Client: The target is an RND transporter from Pseudomonadota: MKKLIPLLAALALATPLYAQPVTPPAVQSSAMSEGVVRKIDVANGKITLRHGPLVNLDMPPMTMVFRVQPPALLSGIKVGDKVKFHVEQIDGTYTVTAIQAAP

The starting nanobody is: EVQVVESGGGLVQPGGSLRLSCAASGFTGSFSDIMRGWYRQAPGNQHERVAIITSEDYTYYPDSVKGRFTISRDNAKNTGYLQMNSLKSEDTAVYYCAALQVAVDGKRYWGQGTQVTVSS

Predicted structure:
């Protein structure tokens, strides 16, 4: 991994799946994951999703908190919404980088 | 300060068993809200996930270890476990525990790793 933290704290490191600059939501739409919004914390830029599999991160379905970057992505998203979203691991933190409401 | 520490690695013959432990400390909130995972890395290879247990006790394994490895946890002791049975030479690797507080933030914490060597 380049420049990526060679240390274990590379959580990076530990970021097993090593990083490039965050790409804005130019990720193909068919790669987006699905979930239901359980909680929104606009002040701290966080969202809680009950999500299906995160294929790009090899994570199973669960309910968890994500950081949102940029926080403005939360505009128009409400608790209870069914959403499609993309998650990346940025500096060891699972981060929503694209999100949109779904019918 | 959040800490995750693995133990229980060692040298074992093919067909043998080991139990790895993952002690976690310094997390805020309930230990029942921690997702845990075990990963491994052999020299020259990328990290491979070998087990996840969610905060709701659902477990997930890749085909390479399914049926041989069992992840579990003891929330009272804030400790996770990986029982590894029927070990093969290809299981030789450094094993890492990872922990995530699913109700707090999306940050994942790693231990330093414990060596597992399966050799005759």
């Amino acid at each position: 991994m380049k420049k990526l933290i060679p240390l274990l704290a590379a959580l990076a490191l530990a970021t097993p799946l090593y990083a490039q600059p965050v790409t804005p939501p130019a990720v193909q739409s068919s790669a987006m994951s699905e979930g239901v919004v359980r909680k929104i914390d606009v002040a701290n830029g966080k969202i809680t999703l009950r999500h299906g599999p995160l294929v790009n991160l090899d994570m199973p379905p669960m309910t968890m908190v994500f950081r949102v970057q940029p926080p403005a992505l939360l505009s128009g998203i409400k608790v209870g919404d069914k959403v499609k979203f993309h998650v990346e691991q940025i500096d060891g933190t699972y981060t929503v980088t694209a999100i949109q409401a779904a019918p | 300060e959040v800490q995750v520490v693995e133990s229980g690695g060692g040298l074992v013959q093919p067909g043998g068993s080991l139990r790895l432990s993952c002690a976690a400390s310094g997390f805020t909130g309930s230990f029942s809200d921690i997702m845990r995972g075990w990963y491994r890395q052999a020299p020259g290879n990328q990290h491979e996930r070998v087990a996840i247990i969610t905060s709701e006790d659902y477990t997930y394994y890749p085909d390479s270890v399914k049926g041989r490895f069992t992840i579990s946890r003891d929330n009272a002791k804030n400790t996770g476990y990986l029982q590894m049975n029927s070990l093969k030479s290809e299981d030789t690797a450094v094993y890492y525990c990872a922990a995530l507080q699913v109700a707090v933030d999306g940050k994942r914490y790693w231990g330093q790793g414990t060596q597992v060597t399966v050799s005759s």

Consultant: All structures here, and all verdicts on whether a mutation strengthens, weakens or preserves binding, are computed rather than measured.

Client: Numbering each chain sequentially, the first round is T54I/K107A. In CDR2, T54 grazes target P60, P61 and M62; in CDR3, K107 brushes target D91, G92 and T93.

Consultant: The pair is predicted to bind far worse than the parent. No reliable pose emerges, and neither mutation can be blamed individually.

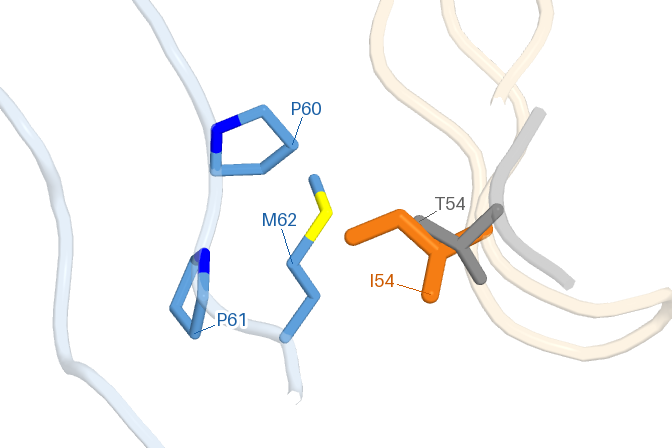
T54I overlaid on the parent's pose near target P60, P61 and M62, with the old side chain gray, the new orange and target residues blue. Dashes in these pictures mark polar contacts in a single prediction; only those that persist from model to model count as bonds in the text.

Client: What about G106E? This CDR3 glycine forms a backbone hydrogen bond with target Y94.

Consultant: Predicted binding is weaker, with no dependable structure. Backbones pairing this closely may leave little room for a side chain.

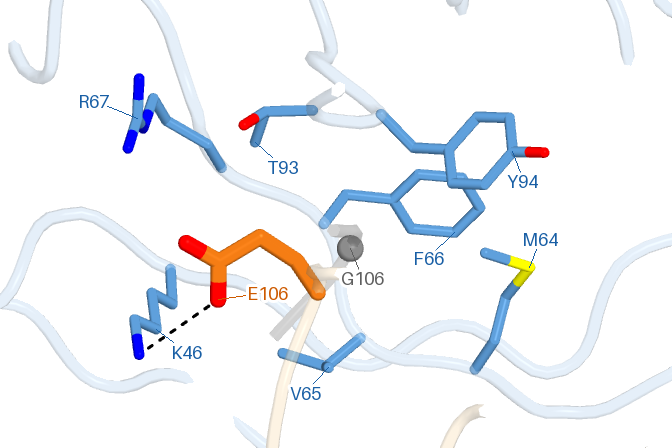
G106E beside target F66, T93 and Y94.

Client: And G106D, a shorter acid at that same backbone contact?

Consultant: It is strongly disfavored by the calculation, and its placement is uncertain too. Shortening the acid is no remedy, which suggests the site prefers glycine or resists negative charge.

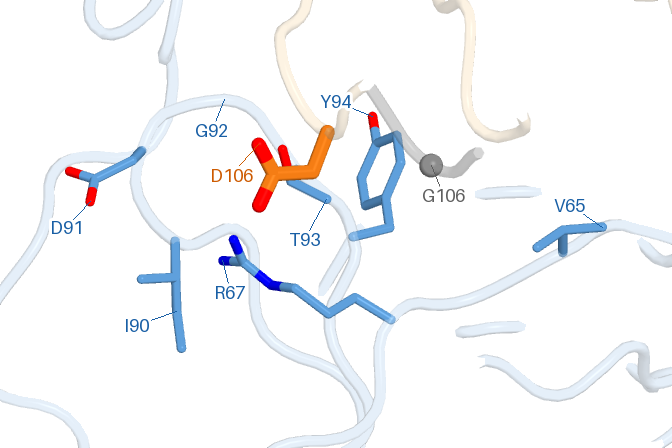
G106D overlaid on the parent's pose near target T93 and Y94.

Client: How does T54S fare, where threonine skims target P60, P61 and M62?

Consultant: It is expected to be a weaker binder. There is no trustworthy pose to explain why, though threonine's methyl group may suit this nonpolar patch.

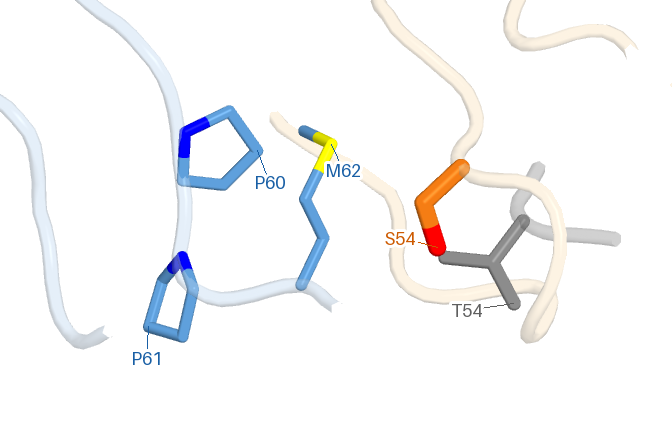
T54S beside target P60, P61 and M62.

Client: Next is R108F in CDR3. The arginine hydrogen-bonds to target Q89 and Y94, rests against Y94, and pairs its backbone with G92.

Consultant: Predicted binding is about the same, so the parent stays. In a shifted pose, phenylalanine keeps the G92 bond and Y94 packing. The lost side-chain hydrogen bonds seem dispensable.

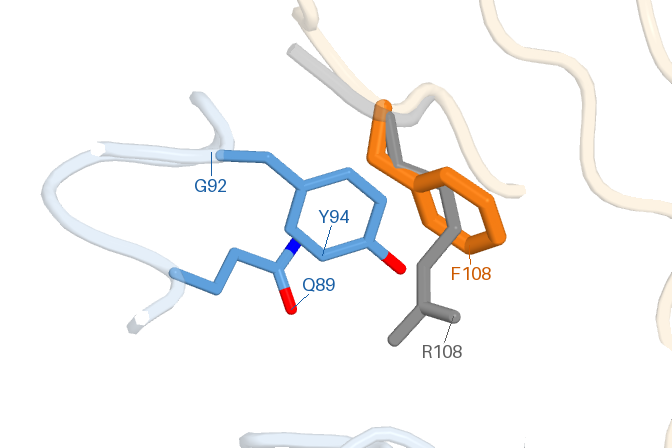
R108F near target Q89, G92 and Y94, with the parent overlaid on the new pose.

Client: What of K107G/R108L? That replaces the lysine skirting target D91 to T93 and the arginine contacting Q89, G92 and Y94.

Consultant: The combination is predicted to bind worse. No reliable structure shows why, although glycine could make CDR3 too flexible.

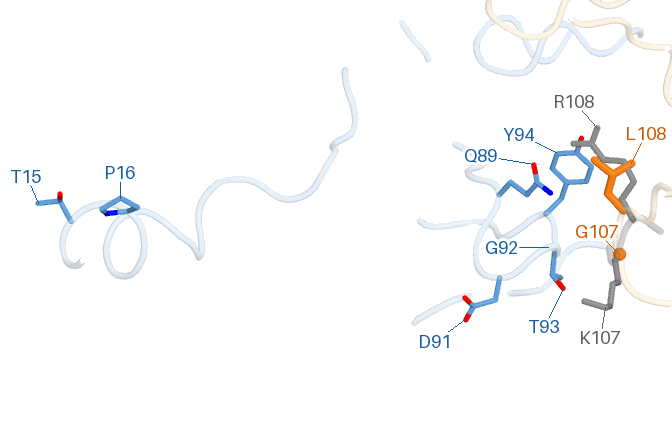
K107G/R108L near target Q89, D91, G92, T93 and Y94.

Client: And Y60E in CDR2, where the tyrosine lies against target P60 and P61?

Consultant: The calculation finds little difference, and the parent is retained. Glutamate only grazes target P60, while framework R49 gains packing against target D58, perhaps compensating.

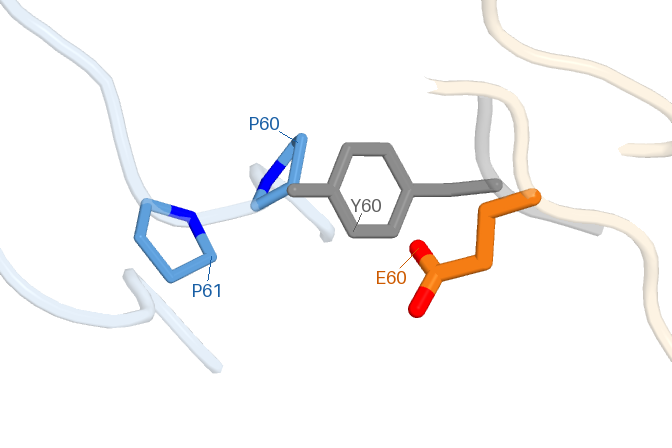
Y60E beside target P60 and P61.

Client: What does R108L do alone, replacing the arginine at target Q89, G92 and Y94?

Consultant: It is predicted to bind far better and becomes the parent. The pose shifts, with leucine keeping the G92 backbone bond and Y94 packing. Phenylalanine makes those contacts too, so leucine's advantage presumably lies in its shape. This also implicates K107G in the earlier pair's setback.

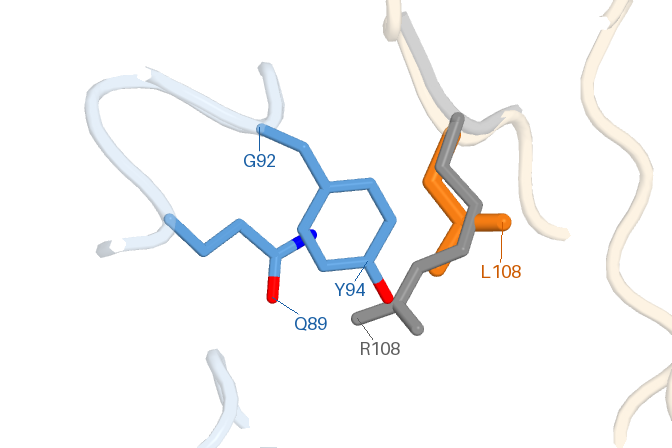
R108L near target Q89, G92 and Y94, with the previous binder overlaid on the new pose.

Client: Then comes L100M/A103F in CDR3. L100 sits against target M64 and Y94, and A103 just reaches V65.

Consultant: This pair is favored by the calculation and carried forward. Methionine keeps both contacts and phenylalanine meets target T48 and T63, although binder M35 loses target M59. A flexible chain and broader nonpolar coverage may both help, but their contributions cannot be separated.

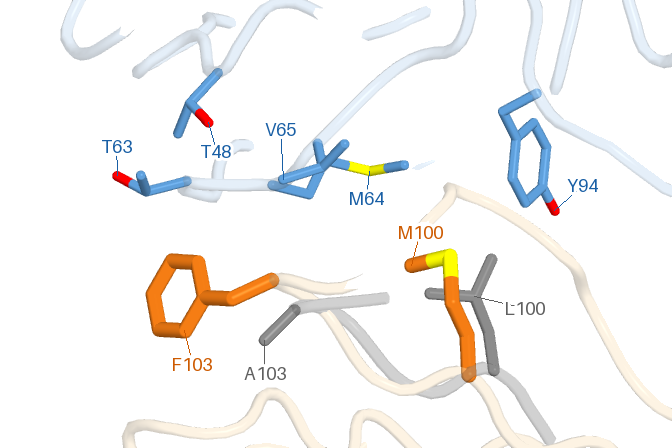
L100M/A103F near target T48, T63, M64, V65 and Y94.

Client: How about Y60E on this parent, again removing the ring beside target P60 and P61?

Consultant: Now predicted binding is stronger, and the mutation is kept. Glutamate packs against target P60, despite the like charge of target D58 nearby. Binder Y58 also meets that proline and M35 regains target M59, while F103 loses target T48. The benefit may come from this resettling, which would explain why it depends on the parent.

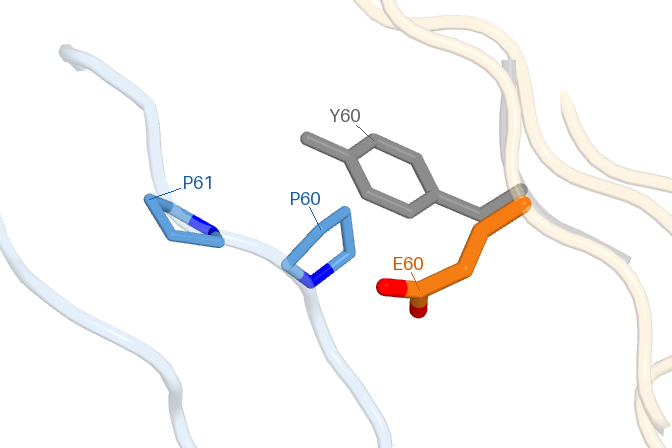
Y60E in the updated parent, beside target P60 and P61.

Client: Next is Y58V/D105E. In CDR2, Y58 leans on target P60; in CDR3, D105 lightly touches target K46, V65, R67 and T93.

Consultant: The variant is expected to be a weaker binder. The pose moves, valine makes no lasting contact, and binder L108 leaves target Y94. Those losses apparently outweigh the gains, including a salt bridge from binder E56 to target R50.

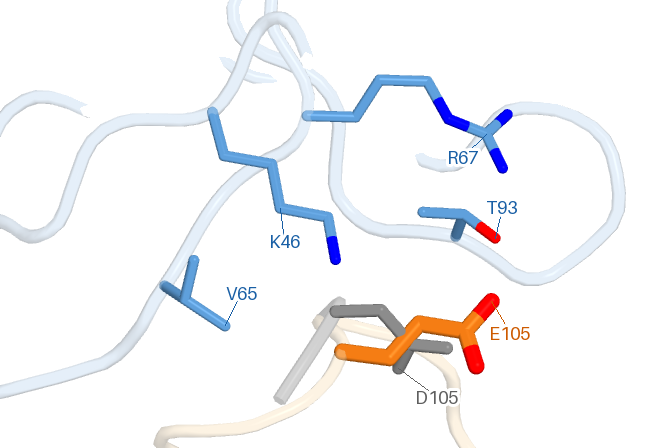
D105E near target K46, V65, R67 and T93.

Client: What about M100Y, where methionine nestles against target M64 and Y94?

Consultant: Predicted binding is far weaker. Tyrosine keeps both contacts and even hydrogen-bonds to the backbone of target V65, but the binder shifts and its M35 loses target M59. The rigid ring is probably too bulky here.

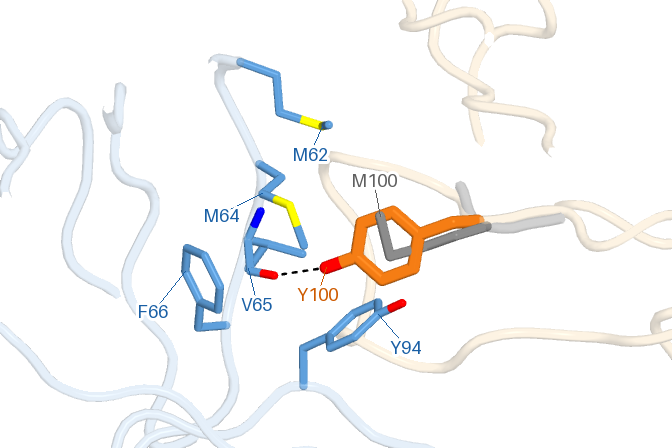
M100Y among target M62, M64, V65, F66 and Y94.

Client: And M35F/Y58K? M35, in CDR1, contacts target M59 and M62, while Y58 covers target P60.

Consultant: This is heavily disfavored by the calculation. The pose changes, and neither new residue holds a steady contact. A pliable methionine may fit the target's methionines better than a ring, though the lysine could share the blame.

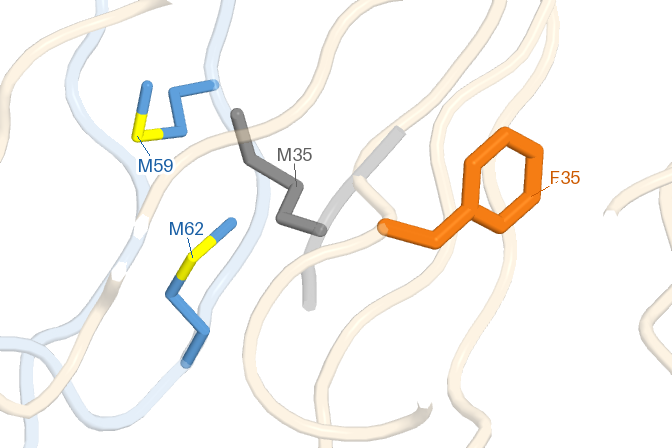
M35F beside target M59 and M62.

Client: How does T54F/M100I compare? In this parent, T54 rests on target M62, and M100 on target M64 and Y94.

Consultant: It is predicted to bind much worse. Phenylalanine spreads over target M59, P60 and M62 in an altered pose, but binder M35 loses M59, and isoleucine keeps only Y94. Crowding at 54 or shorter reach at 100 could be responsible.

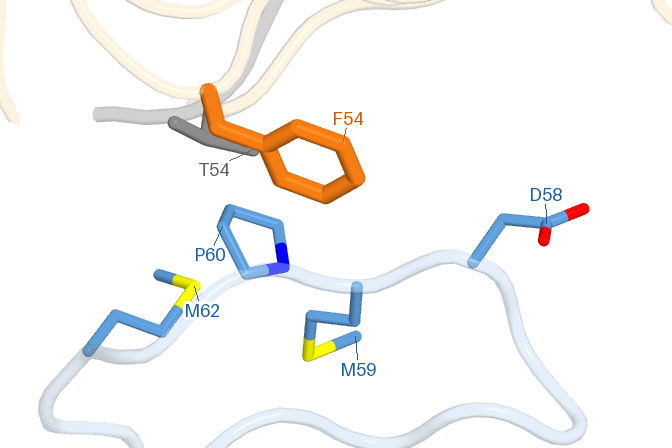
T54F near target D58, M59, P60 and M62, with the parent overlaid on the new pose.

Client: Y58S/M100N puts small polar residues where the binder meets target P60, M64 and Y94. What happens?

Consultant: It is disfavored by the calculation. Serine still reaches P60, but asparagine merely brushes M64. As the binder shifts, its R49 loses a salt bridge to target D58 and its I52 leaves P60. Asparagine is plausibly too polar for this site, though it is not tested alone.

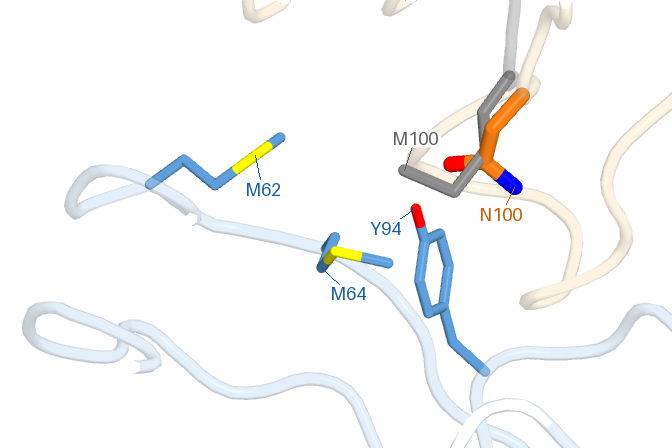
M100N near target M62, M64 and Y94.

Client: What about M35D, at the contact with target M59 and M62?

Consultant: A far weaker binder is expected, with no credible pose. Burying a charge against methionines would likely cost its hydration and offer no partner in return.

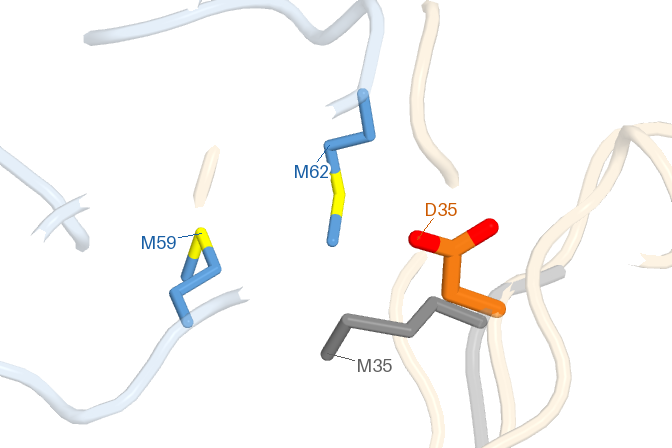
M35D beside target M59 and M62.

Client: And I52F/G106D? I52, in CDR2, presses on target P60, and G106 pairs with the backbone of target Y94.

Consultant: Predicted binding is much weaker. Phenylalanine touches target P60 and M62, while aspartate keeps the Y94 bond and meets target F66 and T93. However, the pose shifts and binder V104 loses its backbone bond to target K46. G106D is strongly disfavored alone, making it the likelier cause.

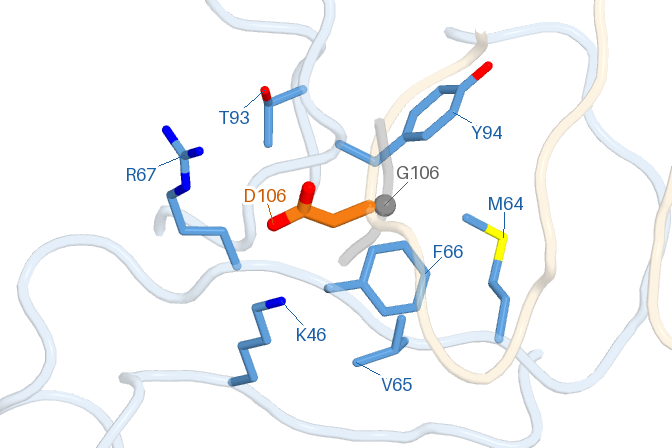
G106D near target K46, F66, T93 and Y94.

Client: What does Y58W do, enlarging the ring that lies on target P60?

Consultant: Predicted binding is essentially unchanged, so the parent stands. Tryptophan finds no stable contact, but binder E56 gains a salt bridge to target R50 and binder V102 reaches target M62, possibly offsetting the loss.

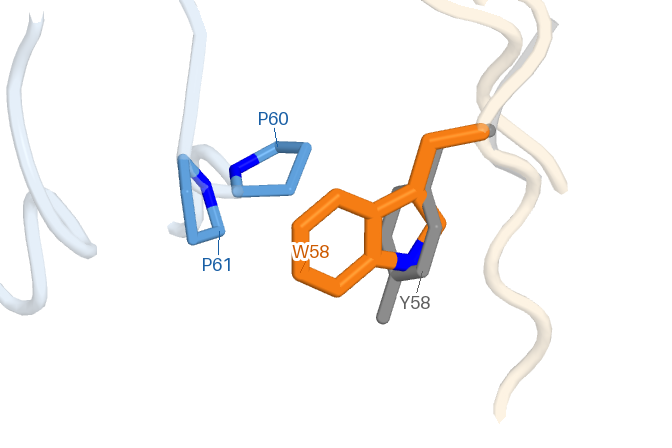
Y58W near target P60 and P61.

Client: Which design comes out best overall?

Consultant: The one carrying Y60E/L100M/A103F/R108L, which is predicted to bind far better than the start: EVQVVESGGGLVQPGGSLRLSCAASGFTGSFSDIMRGWYRQAPGNQHERVAIITSEDYTEYPDSVKGRFTISRDNAKNTGYLQMNSLKSEDTAVYYCAAMQVFVDGKLYWGQGTQVTVSS

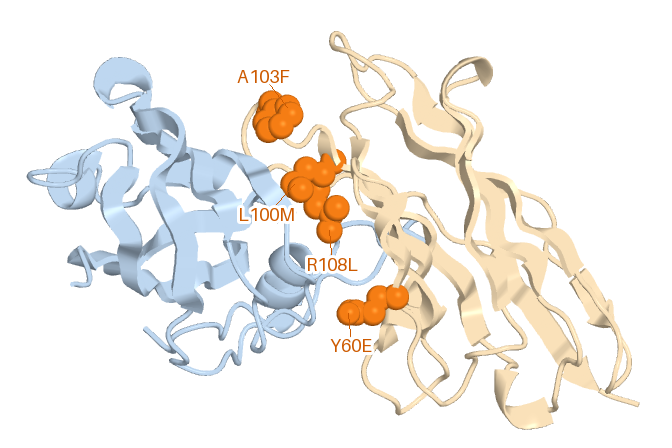
The final complex, with the target pale blue, the binder pale orange and the side chains of Y60E/L100M/A103F/R108L as orange spheres.

Client: So what does this target want from a binder?

Consultant: The predictions favor a CDR3 that pairs backbone to backbone, with binder V102, G106 and L108 bonding to target V65, Y94 and G92 respectively, while V104's backbone bonds to target K46. They favor keeping glycine at 106 and lysine at 107, which in the final model bonds to the backbone of target D91.

Around those bonds, they prefer well-fitted nonpolar side chains: leucine at 108 against target Y94 and, as a pair, methionine at 100 against target M64 and Y94 with phenylalanine at 103 on target T63. Binder M35, I52 and T54 cover the target's M59, P60 and M62 patch, and binder R49 supplies a salt bridge to target D58. Binder position 58 tolerates tyrosine or tryptophan, while glutamate at 60 is favored only after the CDR3 mutations.

The calculations argue against acids at 35 or 106, tyrosine at 100 and serine at 54, and larger residues at 35, 52 or 54 appear only in disfavored pairs. Added contacts often fail to improve predicted binding when existing ones are displaced.